Client: The target is 2-phospho-L-lactate guanylyltransferase from an unclassified Jatrophihabitans.

Target sequence: MQWRVVVPIKHGAPAKTRLRPATREQAHHAELVRAIQLDTLGAVLALRTHPLLGGLFVVSGQASGQMTGQLSGQVPGQLSVHPAMALPAMALPAEIEVLPDAGGGLNPALAAAAAELARRFPGDGVVAMVGDLPALRAADLLAVLHQAPAAGRGFVRDADGSGTTLLTAGPGTPLAPLFGPGSAQRHLDSGARELDAAASLRCDVDSAADLHRCLQLGVGMLTSQLVAHLV

The starting design is an 86-residue minibinder: MTPVEQFQEIMKKHKRESEAYMEKYGGPGRLLRLRDYFVAQGNKKVAAFKKEHAAELSDEDRILLDVINHAFYYRMTQVKKDLEAQ

Structure prediction before any mutation:
């Protein structure tokens, strides 16, 4: 049995709106959001040769070609460039498969992606994980994959305790995602087992305070490079 | 200029001076001590700025000052790594 990891990439600027005061500039904000997403995906891809990781999938409303766009320009030059030169999409490694967003919001999109993966890979489980964990370490994700139940569902509570950063469904179990504010309790009430996870898998970034907590943990290369250019 | 922007400029200046000093006077065994010294100066600067501007700073502004100071820490850590690789 392997785990099929699905990461939703939120549409546009509304994602991370509470983070905007930390960045001050629209172009810098968009670059920081993308760096956070790429560091999250990169941490998952560090497990690409591990037997438990069956694949990494992104659910996006953007056409798949936009997700494979080239990272252009150097980070130092990008912080001073005209806002119209901001990168609309970040390049994704070819190993990441893009699944279409079925619409209807986050939870229906994840449910549809999970159902498709269950049909394509019936012996494997599905993991839905948020894409805004810039401090995520591959070893911490792997520990959760070892812990995740093969029968039924598991979840990881976020750092403030009210939300969910990761939800698992073993083979043959519908994912039944209930992400959103207060989702930790909803997942618990729905019968998902709470999993024990390191802070790197709990610290998702929605605000300046969240960003600071992740910085204290140590963030990935792309996020650290962009944050360093604040000075 | 907002207080957060003022502090950002203070730390940009501190970064330029610290980087130049490490480039000129750094060497094996000194780069870590120099990085730690300049990071400690950054910590003092953020504390002093918060105290001086207490009436002007919202709770979120205080967090943003901490983010800027942590950006300086990451910058100095990268400068140290780059110089060690030469």

Where does it sit?

Consultant: On a mostly helical site spanning target A208 to V231, with P21 and A22 alongside. Binder helix 3 supplies most contacts, and helix 1 reaches the target's C-terminus. All structures and binding outcomes here are computed, not measured.

Client: Binder K12, in helix 1, rests against target V231. How would K12R change engagement?

Consultant: It is predicted to strengthen engagement, and this variant becomes the running best. R12 keeps the V231 contact and hydrogen-bonds to the backbone of target L230, which probably outweighs the like charge of target R24 nearby.

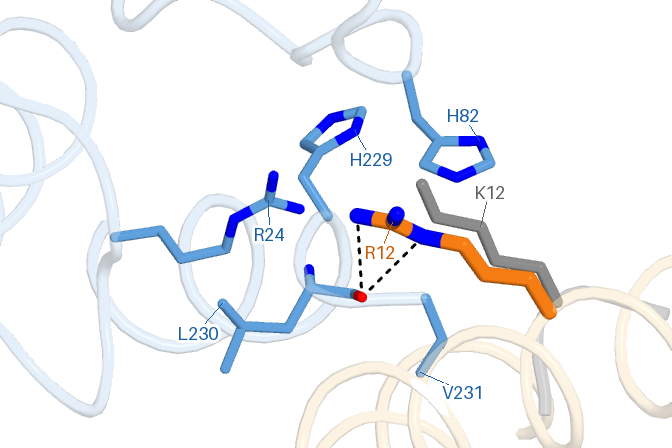
K12R, with the old side chain gray, the new one orange, and target residues including R24, L230 and V231 blue. The close-ups each come from a single predicted structure, whose polar contacts are dashed; some don't hold up in repeat predictions, and the text doesn't count them.

Client: Binder H70, in helix 3, touches target L215 and Q216 and hydrogen-bonds to the L215 backbone. Would H70F bind weaker than the running best, or stronger?

Consultant: Far weaker, by prediction, so H70 stays. Phenylalanine touches target H212, L215 and Q216 but cannot form that bond, and binder Y74 loses its bond to target V219. A smaller, polar ring may fit better here.

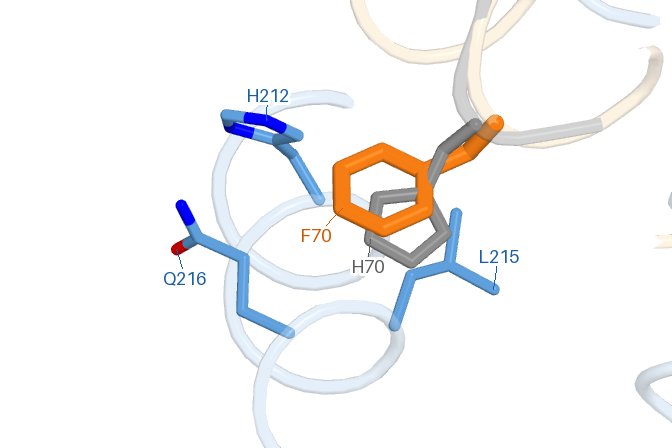
H70F beside target H212, L215 and Q216.

Client: Binder Y74, a turn along, contacts target L215, V219, S224 and V227, bonding to the L215 and V219 backbones. Would Y74Q be an upgrade?

Consultant: No, a predicted downgrade. Glutamine hydrogen-bonds to S224 but gives up the ring's contacts, and binder H70 loses its bond to L215. Lost nonpolar packing is a plausible cause.

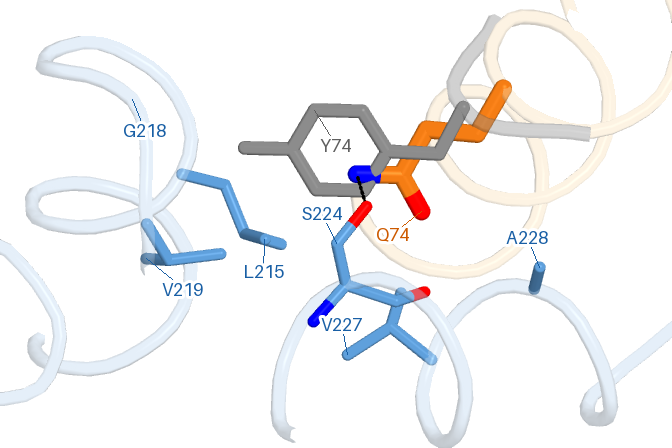
Y74Q with target L215, V219, S224 and V227.

Client: Binder F72, in helix 3, only grazes target V231. What would F72N do to engagement?

Consultant: It weakens modelled engagement greatly. Asparagine still grazes V231, while binder Y74 loses contact with target V227. That hardly explains so large a drop; perhaps phenylalanine supports the binder's own fold.

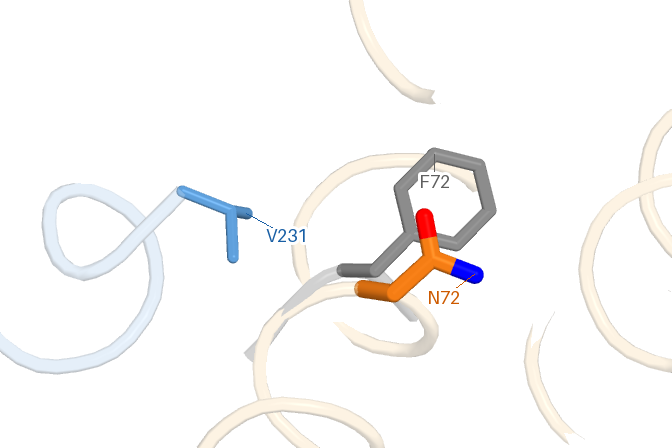
F72N near target V231.

Client: Binder D66, in helix 3, lies against target H212. Is D66Q weaker or stronger?

Consultant: Weaker, the prediction says. Glutamine still meets H212, but binder Y74's bond to target V219 disappears. A short, negative side chain may suit the histidine better.

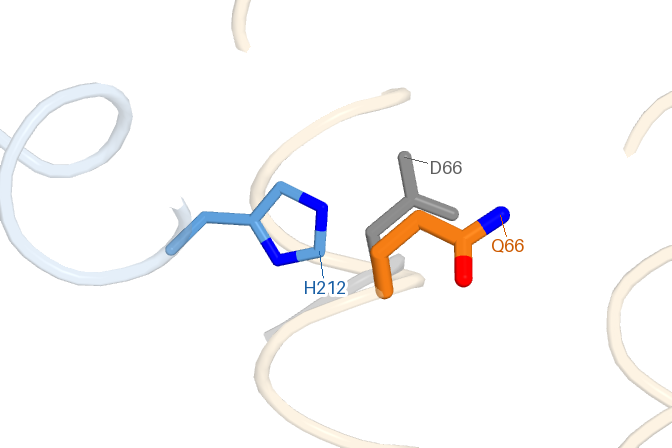
D66Q beside target H212.

Client: The running best still carries only K12R, with binder Y74 bonded to the target's L215 and V219 backbones. Suppose someone swaps in Y74L. An upgrade?

Consultant: Yes, a predicted upgrade, and it is carried forward. Leucine sits against target S224 and V227, while binder A71 gains contact with target A228 and binder R75 bonds to its backbone. As with glutamine, the backbone bonds from positions 70 and 74 vanish, so nonpolar contact with V227 likely helps separate the two outcomes.

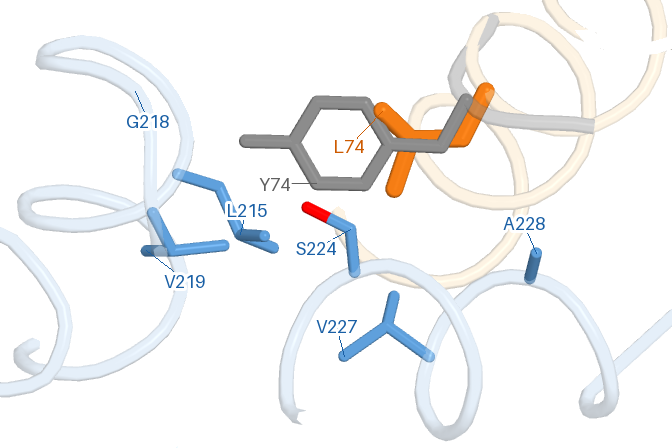
Y74L with target L215, V219, S224, V227 and A228.

Client: Binder E9, in helix 1, just brushes target R24. How would E9D change engagement?

Consultant: Predicted engagement is essentially unchanged, so E9 stays. Aspartate keeps both the charge and the marginal contact, which probably leaves little to gain or lose.

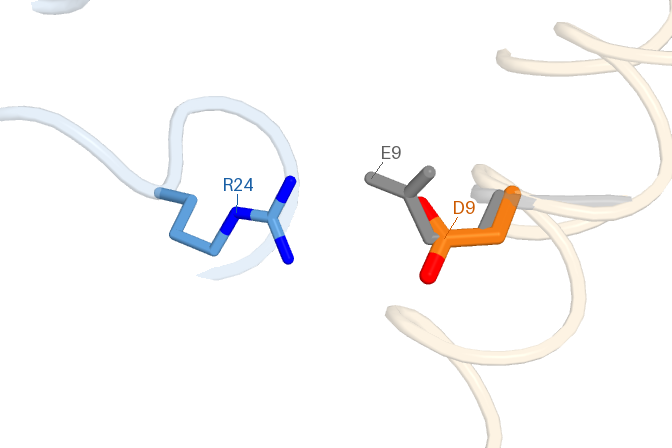
E9D near target R24.

Client: Binder I63, in helix 3, touches target A208 and A209. Would I63A bind weaker or stronger?

Consultant: Stronger, as computed, and the mutation joins the running best. Alanine keeps those contacts, while binder E60 reaches target R18 and binder V67 reaches target L211. Some packing at target L230 and V231 is lost, but the smaller side chain may let this end of the helix settle closer.

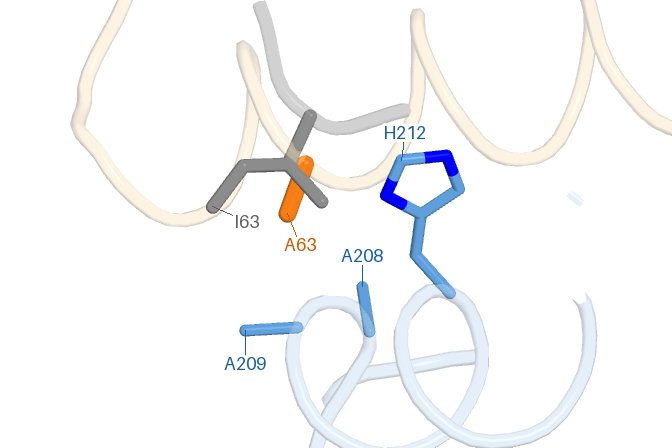
I63A with target A208, A209 and H212.

Client: Next door, binder L64 nestles against target P21, A22 and A208. Would L64R be an upgrade?

Consultant: No, more of a wash in the predictions, so L64 stays. Arginine only skims target R18, P21 and A208. Contacts gained by binder E60, A71 and R75 may compensate.

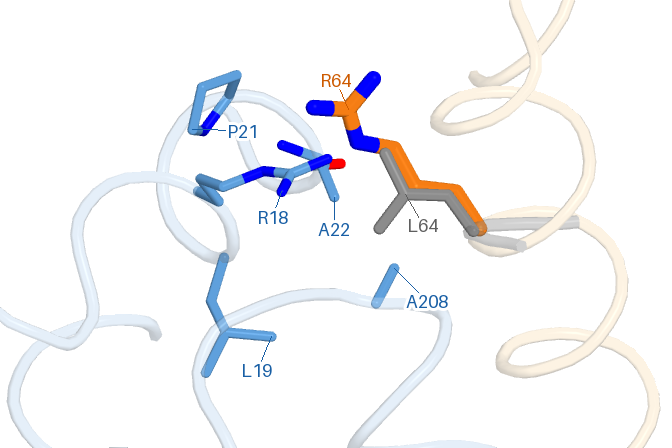
L64R with target R18, P21, A22 and A208.

Client: Binder R75, in helix 3, touches target A228 and now hydrogen-bonds to the V231 backbone. How would R75K affect engagement?

Consultant: It leaves computed engagement about level, and R75 stays. Lysine keeps the positive charge and the A228 contact without the bond, suggesting that bond is dispensable.

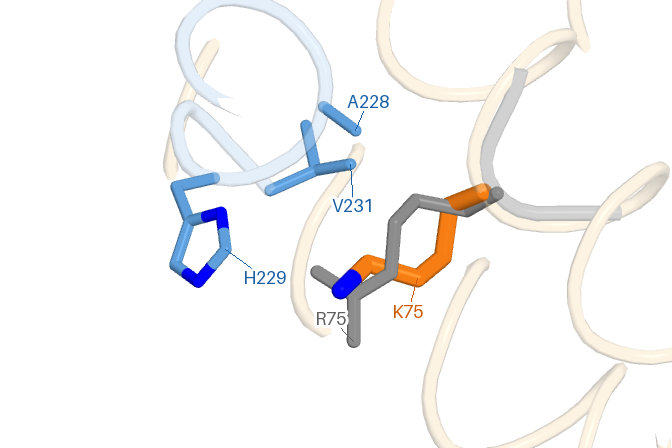
R75K with target A228, H229 and V231.

Client: Binder A71, in helix 3, faces target V227, A228 and V231. Would A71Y be weaker than the running best, or stronger?

Consultant: Far weaker is the prediction. The variant cannot be placed reliably on the target, so its contacts are unknown. Tyrosine is probably too large for the space alanine occupies.

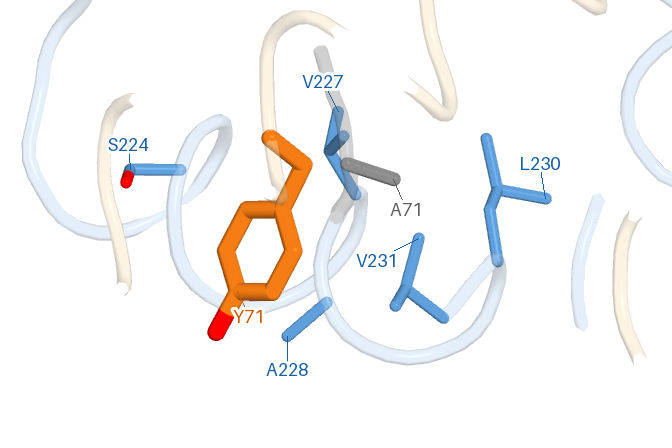
A71Y with target V227, A228, L230 and V231.

Client: Binder H14, in helix 1, has no consistent contact with the target. Suppose it becomes H14F. Is that an upgrade?

Consultant: No, a predicted wash, and it is not kept. Phenylalanine makes no lasting contact either, which likely explains the indifference, although binder E5 loses its salt bridge to target R24.

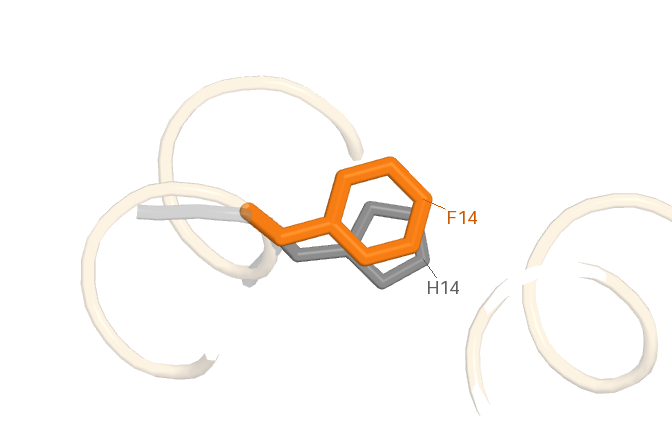
H14F, with no target residue close enough to draw.

Client: Binder K15, also in helix 1, now only grazes target V231. How would K15L change engagement?

Consultant: Expected engagement is about the same, so K15 stays. Leucine makes fuller contact with V231, but extra packing on this terminal residue apparently adds little.

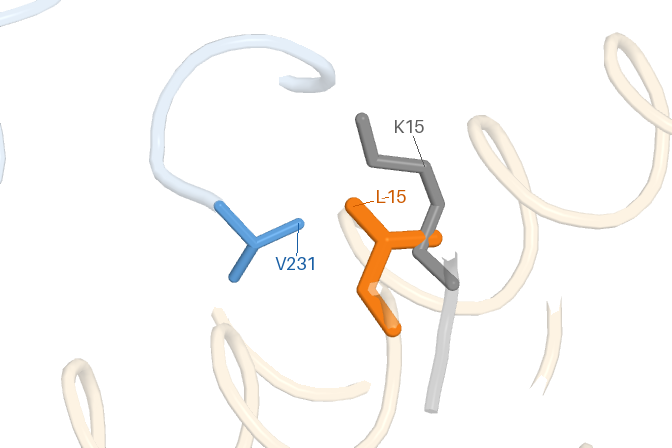
K15L beside target V231.

Client: Binder E5, in helix 1, forms that salt bridge with target R24. Is E5G weaker or stronger?

Consultant: Probably neither; the predictions are roughly equal, and E5 stays. Glycine has no steady contact with the target, so the bridge seems to contribute little, as is common for charge pairs exposed to water.

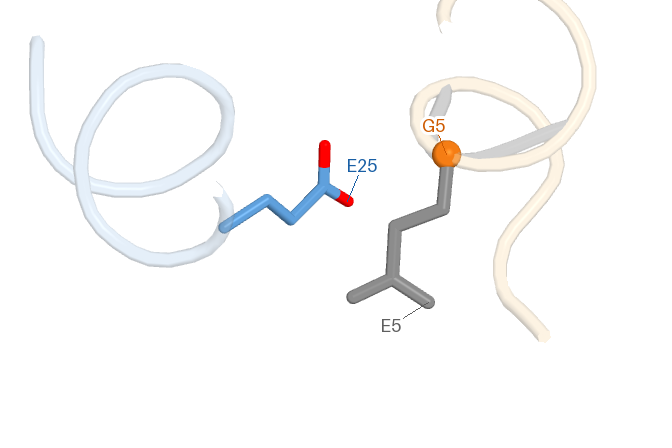
E5G near target E25, with the old binder laid onto the new pose.

Client: Binder V67, in helix 3, meets target L211, H212 and L215. Would V67I be an upgrade?

Consultant: No, it is modelled as a wash, and V67 stays. Isoleucine keeps those contacts and adds target A208, while binder E5's salt bridge is lost. There seems to be room for the extra carbon but no net reward.

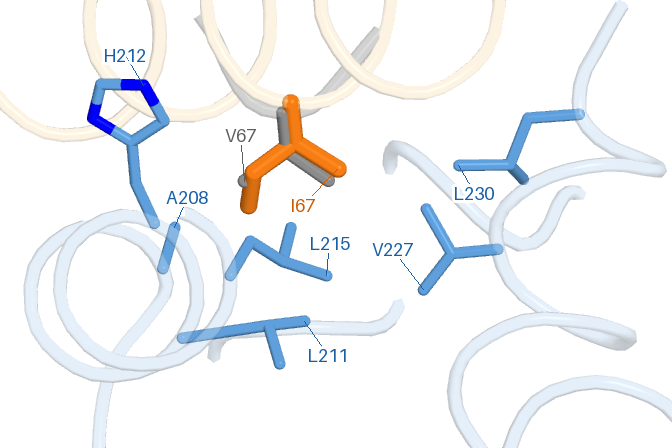
V67I with target A208, L211, H212 and L215.

Client: Which design is best overall?

Consultant: K12R/I63A/Y74L, which is predicted to bind far better than the start, with a confidently modelled interface.

Its sequence: MTPVEQFQEIMRKHKRESEAYMEKYGGPGRLLRLRDYFVAQGNKKVAAFKKEHAAELSDEDRALLDVINHAFYLRMTQVKKDLEAQ

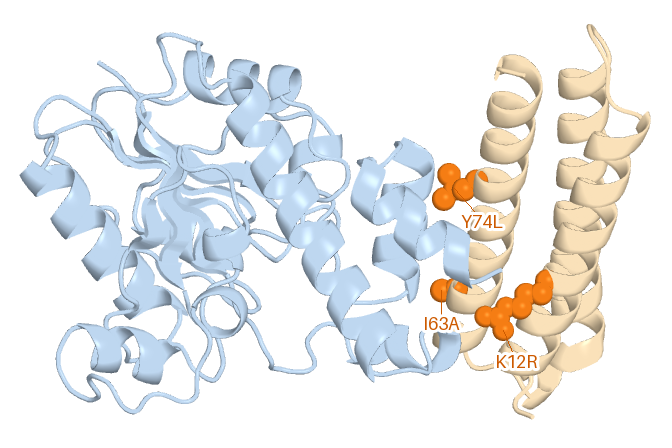
The whole final complex, target pale blue and binder pale orange, with side chains that differ from the start as orange spheres.

Client: What does this target want from a binder?

Consultant: The predictions favor a compact, largely nonpolar face on helix 3. That means alanine at binder position 63 against target A208 and A209, valine or isoleucine at 67 against L211, H212 and L215, alanine at 71 against V227, A228 and V231, and leucine at 74 against S224 and V227. Beside that face, they favor binder D66 at target H212 and binder H70 at target L215. From helix 1, binder R12 bonds to the target's L230 backbone, as does the untested Q8.

Binder positions 5, 9, 14, 15, 64 and 75 tolerate the mutations tried without benefiting. The predictions argue against glutamine at 66 or 74, and most strongly against phenylalanine at 70, a bulky ring at 71, and trading F72 for a small polar residue such as asparagine.